Designing a nanobody against ribosomal protein bS6

The target was bS6, a protein of the small subunit of the bacterial ribosome.

Target sequence: MAKYEILYIIRPNIEEEAKNALVARFDSILTDNGATVVESKDWEKRRLAYEIQDFREGLYHVVNVEANDATALNEFDRLSKINGDILRHMIVKLDA

The binder was a nanobody, a single antibody domain with three variable loops (CDR1 to CDR3) on a framework.

Starting sequence: EVQLVESGGGLVQAGGSLRLSCVASGIDLSGEMTAWYRQPPGNERDWVATIDDEGPISADSVKGRFTVSRDNAKNTLYLQMNSLEPEDTATYYCWDSDDDIWGQGTLVTVSS

Computed backbone of the complex, before any changes:
Amino acid sequence: MAKYEILYIIRPNIEEEAKNALVARFDSILTDNGATVVESKDWEKRRLAYEIQDFREGLYHVVNVEANDATALNEFDRLSKINGDILRHMIVKLDA
Amino acid sequence: EVQLVESGGGLVQAGGSLRLSCVASGIDLSGEMTAWYRQPPGNERDWVATIDDEGPISADSVKGRFTVSRDNAKNTLYLQMNSLEPEDTATYYCWDSDDDIWGQGTLVTVSS
């Protein structure tokens, strides 16, 4: 079972209820496609430890995920790319 | 069949530079999230840098020293490594997030 960290940035002017629904939806995308969501939390508006081009403003959300294959992460990637409220996402494999 | 093939590794003295290449076939890197990882001897594979159509992101440990870039016309991912330190000694792998695809790795040895 591989471990992943997903970071995604939500547009800053989203309504709070819409943001909460978006987060819940994307957690469900992962679990519905065979992954385990270990933790899903807001990144307390802190600067990232990483340098990210063009996106220092926004609502940052971090999900720690365990999965046996790439199915959930591929679906997360696909749906996040077409969602107008997600400005960017990044997936890091923690145990290669 | 999707393949990622790394090259450009070798022996270099501390303070030196190397450029690694990762040529992709069977997949178009345009639109992909692609990354460099490294595995130091006897250790787990660590994330180094990621690039997608929105640009590069690097780990703090290599910030300012390593630059990931991608030439979509050549379907090639690059890692420019400057100011190399012995701690950078590792096998470097390229990775594509779609279907969790890895290259075979290229060894970089940095001598003090």
């Amino acid at each position: 079972m591989a471990k992943y960290e997903i970071l995604y940035i939500i547009r800053p002017n989203i309504e709070e209820e819409a943001k909460n629904a978006l987060v819940a939806r994307f957690d469900s995308i992962l679990t519905d496609n065979g992954a385990t969501v270990v933790e899903s939390k807001d990144w307390e508006k802190r600067r990232l430890a990483y340098e990210i081009q063009d996106f220092r403003e926004g609502l940052y959300h971090v999900v720690n995920v365990e999965a046996n294959d790439a199915t959930a992460l591929n679906e997360f990637d696909r749906l996040s790319k077409i969602n107008g409220d997600i400005l960017r996402h990044m997936i890091v494999k923690l145990d290669a | 069949e999707v393949q990622l093939v790394e090259s450009g590794g070798g022996l270099v003295q501390a303070g030196g530079s190397l450029r690694l290449s990762c040529v992709a076939s069977g997949i178009d890197l345009s639109g992909e999230m692609t990354a460099w990882y490294r595995q130091p001897p006897g250790n787990e594979r660590d994330w180094v840098a990621t690039i997608d159509d929105e640009g590069p992101i690097s780990a703090d440990s290599v910030k300012g020293r390593f630059t990931v870039s991608r030439d979509n016309a050549k379907n090639t991912l690059y890692l420019q490594m400057n100011s190399l330190e012995p701690e950078d000694t590792a096998t470097y792998y390229c990775w594509d997030s779609d279907d969790d695809i890895w290259g075979q790795g290229t060894l970089v040895t940095v001598s003090s």

The site centered on a strand of bS6 running from L87 to K93, with hydrophobic M90, I91 and V92 between positively charged R88 and K93. A target helix bearing N74, D77 and K81 and a loop around Y50 flanked it. Residues are numbered sequentially along each chain, not by an antibody scheme.

All structures and binding changes here came from computer prediction, not from the lab. Each design mutated one nanobody residue and was compared with the baseline, the best design up to that point.

1. D100Q, in CDR3, was predicted to leave the stability of the complex about unchanged. The aspartate had formed a salt bridge with target K93, whereas glutamine hydrogen-bonded to the backbone of target I91 and K93 and rested against V92 and K93. The nanobody shifted, gaining packing through W47 but losing contacts that included the hydrogen bond from its G31 to target K81. Gains and losses apparently canceled, and the starting design remained the baseline.

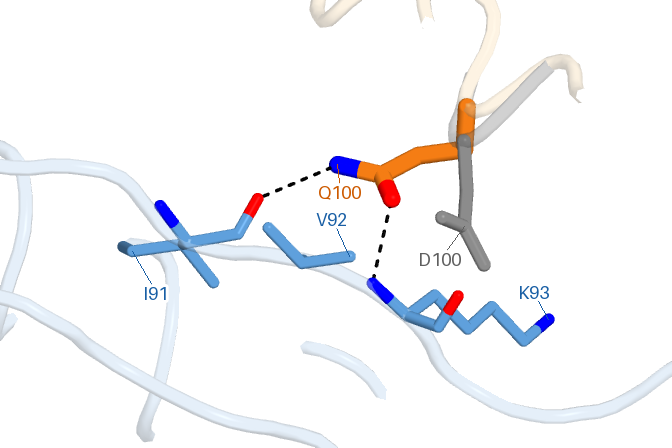
D100Q near target I91, V92 and K93, with the old binder laid onto the new pose; in close-ups the old side chain is gray, the new one orange and the target's residues blue. These views use one predicted model apiece and draw its polar contacts as dashes; some don't hold up in repeat predictions, and the text doesn't count them.

2. E54Q, in CDR2, was predicted to destabilize the complex. The glutamate had lain against target R88, and with glutamine the nanobody could not be placed reliably. Removing a negative charge beside an arginine may have cost some attraction, but there were no dependable new contacts to confirm this.

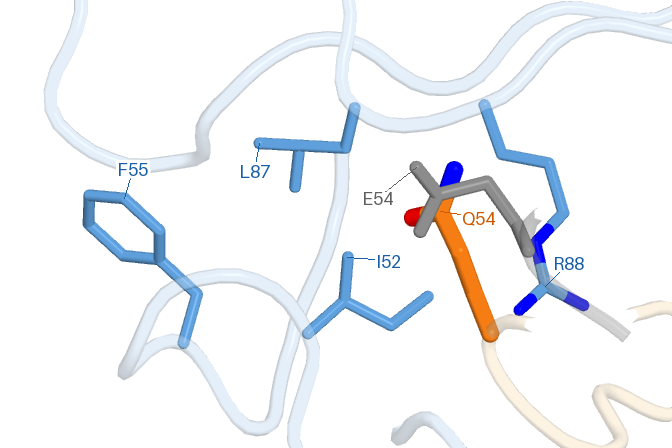
E54Q with target I52, F55, L87 and R88.

3. D99Y, in CDR3, was predicted to stabilize the complex and became the baseline. The contacts did not explain why: the aspartate's hydrogen bond to target N74 disappeared, tyrosine found no consistent partner, and binder D98 ended up near the like-charged target D77. One possibility is that this very acidic loop benefited from carrying less negative charge.

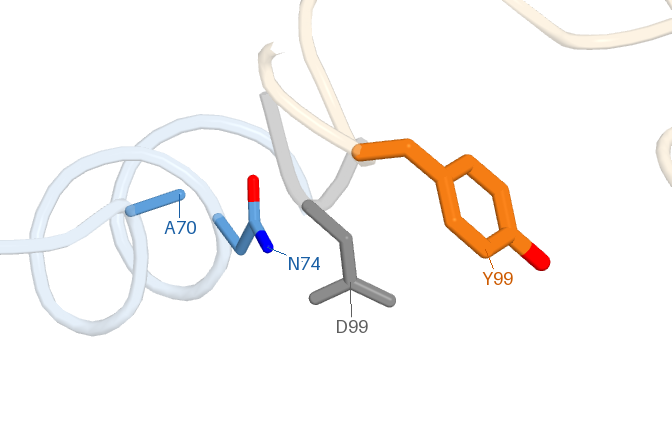
D99Y with target A70 and N74.

4. With D100P, the prediction was a strongly destabilized complex. In the new baseline, D100 hydrogen-bonded to target Y4 as well as packing and pairing with K93. Proline can form neither that hydrogen bond nor a salt bridge, and it restricts the backbone, which may be why no trustworthy binding arrangement emerged.

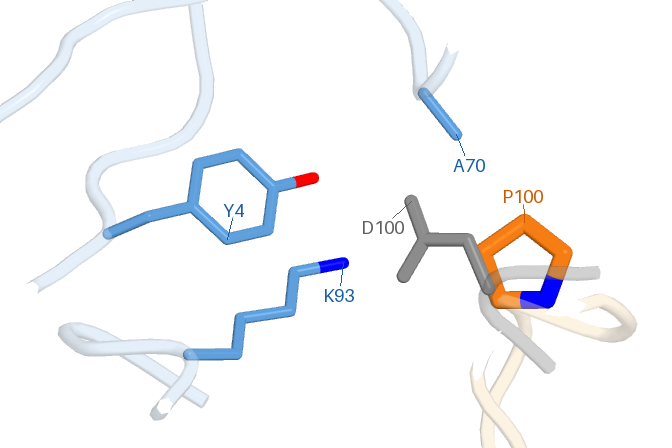
D100P laid onto the earlier design's pose, with target Y4, A70 and K93.

5. E54R was predicted to stabilize the complex, and it joined D99Y in the baseline. Like the glutamate, arginine lay against target R88, but it also hydrogen-bonded to target H89 and the backbone of L87. Its reach and hydrogen-bond donors seemingly outweighed the cost of bringing positive charges together. Charge alone was therefore a poor guide at this position.

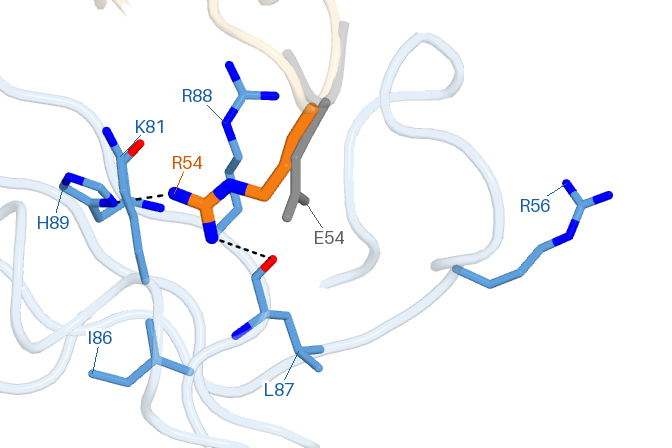
E54R with target R56, K81, I86, L87, R88 and H89.

6. D52E, in CDR2, was predicted to destabilize the complex severely. Both aspartate and glutamate formed a salt bridge with target R88, but with glutamate the nanobody sat differently on the target. The extra methylene group probably forced that adjustment, suggesting that the length of this side chain mattered along with its charge.

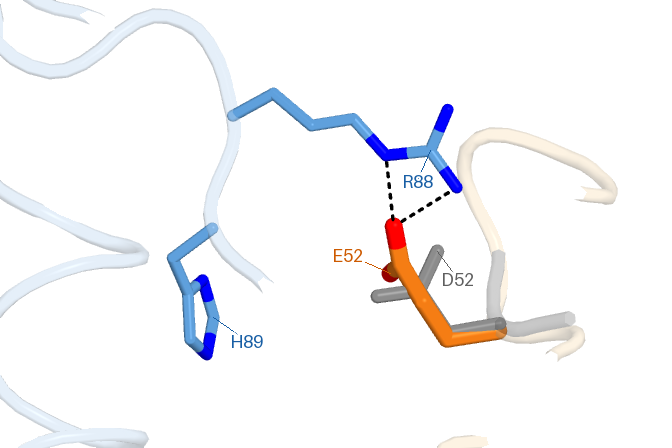
D52E with target R88 and H89.

7. R54T brought a large predicted destabilization. Threonine hydrogen-bonded to target R88 but gave up the arginine's packing there and its bonds to L87 and H89, and binder I57 lost touch with target I52. Relieving the repulsion from R88 did not compensate, presumably because threonine was too short to reach the arginine's other partners.

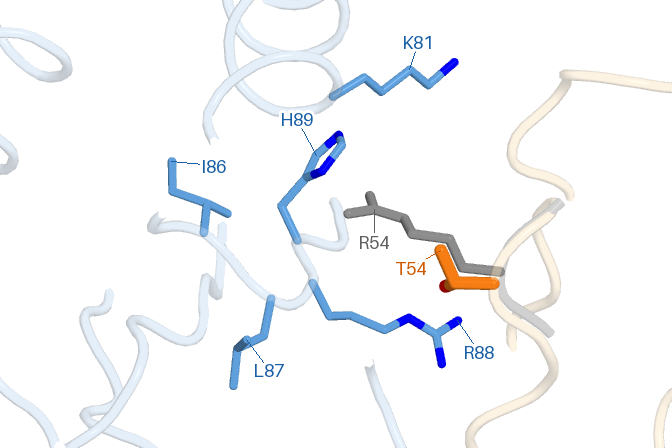
R54T with target K81, I86, L87, R88 and H89.

8. M33L, in CDR1, was predicted to make the complex much less stable. Methionine had nestled against target H89, M90 and I91, while leucine only grazed these residues and D77. Binder R45 and W102 picked up packing against target A96, but T50 lost target M90 and R45 lost its backbone hydrogen bond to target D95. A branched side chain likely could not follow this surface as well as slender, flexible methionine.

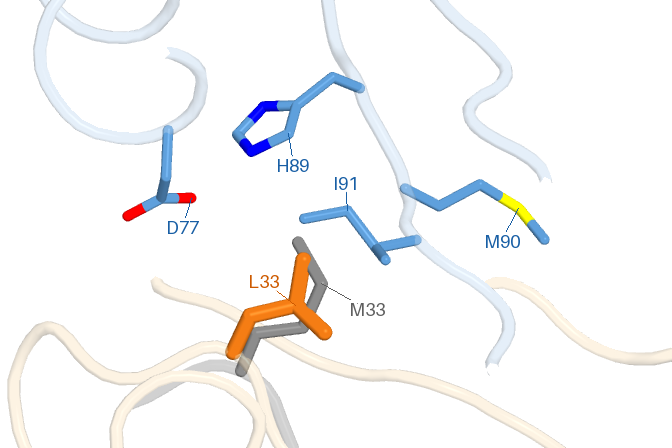
M33L with target D77, H89, M90 and I91.

9. For T50H, in CDR2, the predicted destabilization was large. Threonine and histidine both packed against target M90, so the contacts offered no clear explanation. The bulkier ring may have fitted poorly in the middle of the interface.

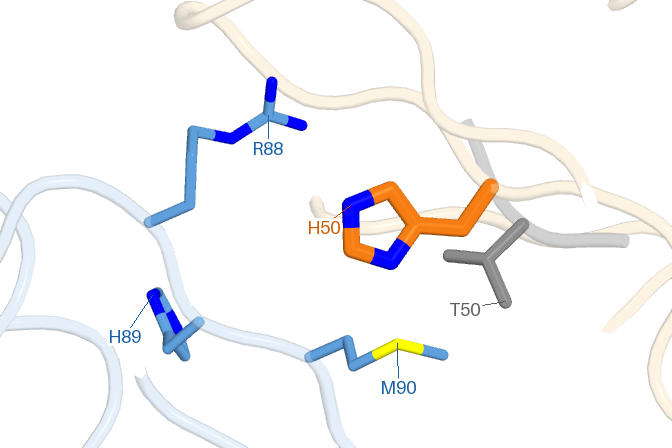
T50H with target R88, H89 and M90.

10. G55Y, also in CDR2, was predicted to destabilize the complex greatly. The glycine backbone had hydrogen-bonded to target R88, and the tyrosine variant yielded no reliable placement. Glycine takes little room and allows backbone angles that other residues disfavor, and either property might have been needed here.

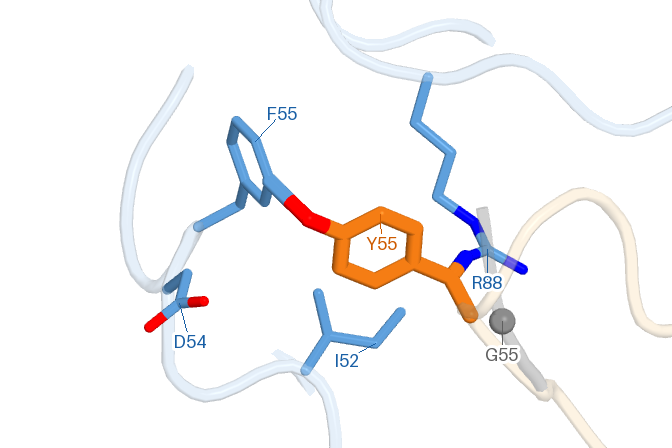
G55Y with target I52, D54, F55 and R88.

11. T50M left the complex far less stable in the prediction. Threonine had rested on target M90, and although methionine might seem a natural partner for that hydrophobic residue, the nanobody's position became uncertain. As with histidine, the side chain may have been too large, or the threonine hydroxyl may have been missed.

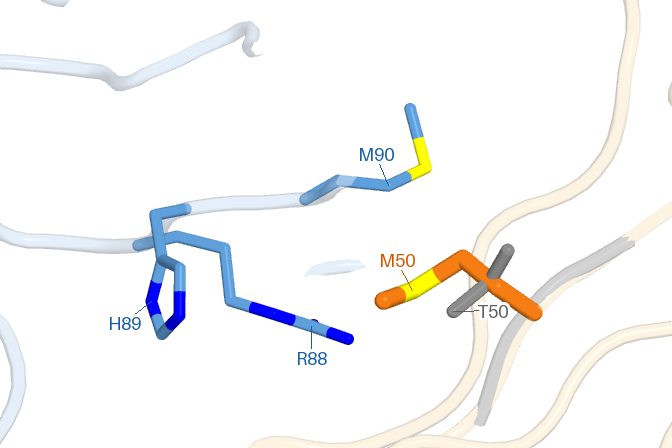
T50M laid onto the earlier design's pose, with target R88, H89 and M90.

12. T50V was predicted to destabilize the complex sharply. Valine is almost the same shape as threonine, yet it gave no dependable model of the packing against target M90. Size alone thus could not account for the results at this position. All three replacements lacked the hydroxyl, which may have supported the nanobody's local structure, since it showed no hydrogen bond to the target.

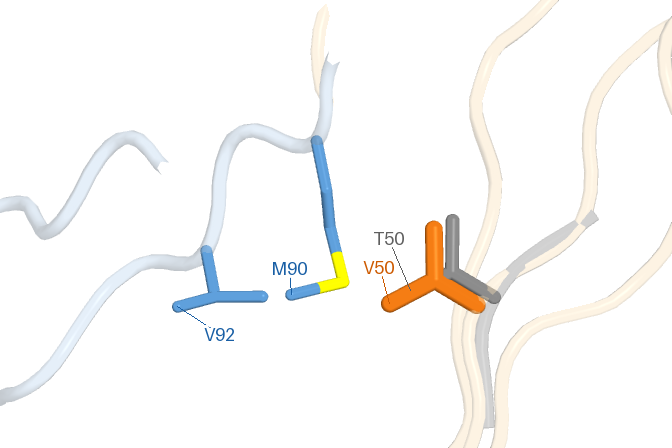
T50V with target M90 and V92.

13. A large predicted destabilization followed D100S. Serine can form hydrogen bonds, but it is shorter than aspartate and uncharged, so it probably could not replace the links to target Y4 and K93. How the variant would sit on the target was left unresolved.

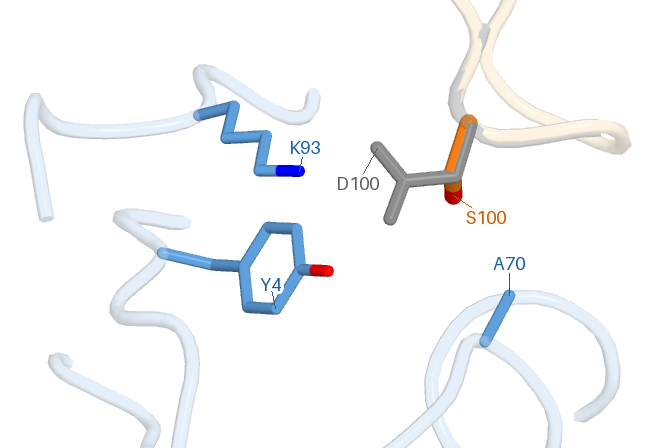
D100S laid onto the earlier design's pose, with target Y4, A70 and K93.

14. S97N, in CDR3, was predicted to destabilize the complex. Serine had only brushed target A70, N74 and I91. Asparagine came near L73 and D77 too, but its contacts stayed just as faint. They did not explain the loss, though added bulk without a firm interaction may have disturbed the loop.

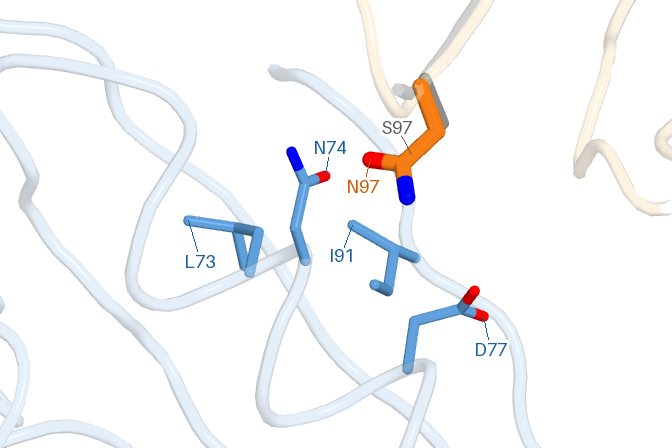
S97N with target L73, N74, D77 and I91.

15. D98E, in CDR3, was predicted to stabilize the complex and was carried into the baseline alongside D99Y+E54R. The backbone hydrogen bond to target N74 survived, while the close approach to negatively charged target D77 disappeared. The longer side chain plausibly let the charge move away. Elsewhere, binder D60 gained packing and a backbone-to-backbone hydrogen bond with target E51, which may also have helped despite their like charges.

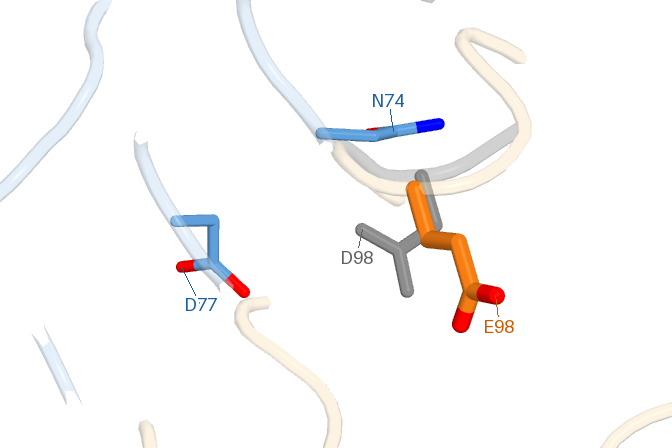
D98E with target N74 and D77.

16. D100K was predicted to destabilize the complex drastically. It replaced the aspartate that engaged target Y4 and K93 with a positive residue, and no credible arrangement was found. Losing the salt bridge was a likely cause, perhaps compounded by repulsion between the lysines.

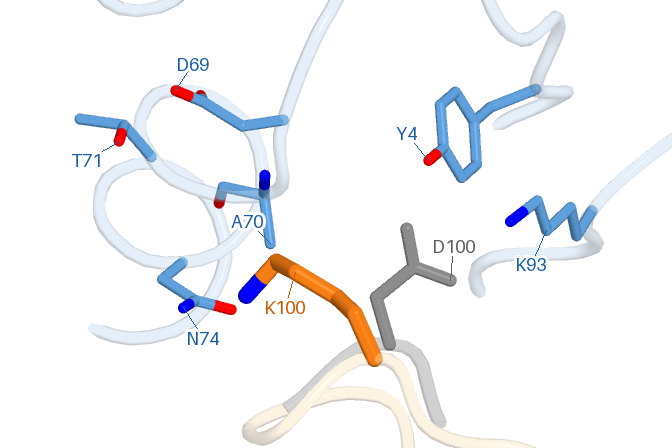
D100K laid onto the earlier design's pose, with target Y4, D69, A70, T71, N74 and K93.

17. With M33I, the predicted complex was greatly destabilized. Isoleucine kept the methionine's packing against target I91 but not against H89 or M90. Binder Y37 also lost target V92, and D60 lost its backbone bond to target E51. Together with the leucine result, this suggested that hydrophobicity was not enough without methionine's unbranched reach.

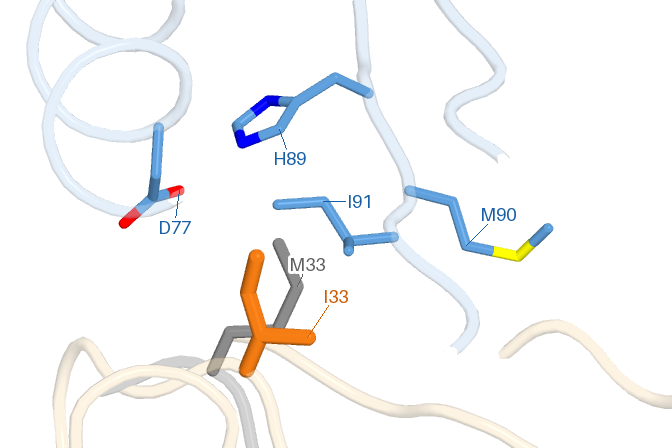
M33I with target D77, H89, M90 and I91.

18. D100G was predicted to cause a major destabilization. Glycine left no side chain to engage target Y4 or K93, and the nanobody could not be positioned with any certainty. Of the replacements here, only glutamine had held level, on an earlier baseline and in a shifted arrangement, perhaps because it alone found substitute hydrogen bonds.

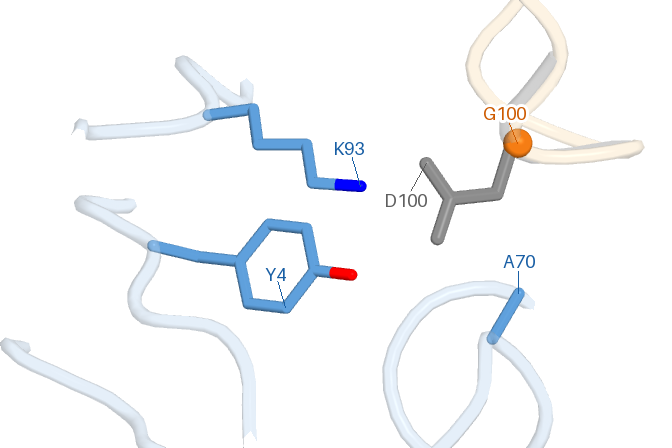
D100G laid onto the earlier design's pose, with target Y4, A70 and K93.

The best design overall was E54R+D98E+D99Y. It was predicted to form a much more stable complex than the starting nanobody, with a confidently modelled interface.

Final sequence: EVQLVESGGGLVQAGGSLRLSCVASGIDLSGEMTAWYRQPPGNERDWVATIDDRGPISADSVKGRFTVSRDNAKNTLYLQMNSLEPEDTATYYCWDSEYDIWGQGTLVTVSS

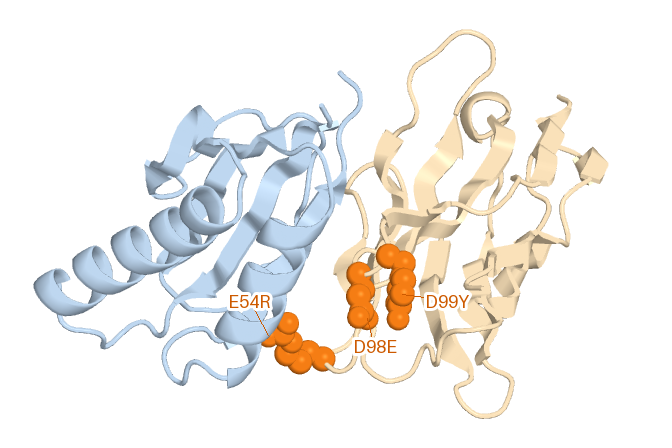
The whole final complex, with the target pale blue, the binder pale orange and the side chains that differ from the start as orange spheres.

For this target, the predictions favored a binder that covered the hydrophobic middle of the L87 to K93 strand and paired with the positive residues on either side. In the middle, they favored flexible methionine at binder position 33 and threonine at 50, both against target M90. Binder Y37, W47, I57, W95 and W102 supplied further packing, although they were never varied.

Around target R88, the preferred binder residues were a short acid at 52, glycine at 55, and arginine at 54 to reach target L87 and H89. At the other end, aspartate at binder position 100 linked target Y4 and K93. Near the target helix, the predictions favored small serine at 97, glutamate at 98, where it avoided target D77, and tyrosine over aspartate at 99, for reasons that remained unclear.

The changes to avoid, by these predictions, were branching at binder position 33, added bulk at 55 or 97, a shorter neutral residue at 54, and removing the acid at 100 without replacing its interactions. Even conservative swaps deserved caution, since D52E, M33L and T50V each carried a large predicted cost.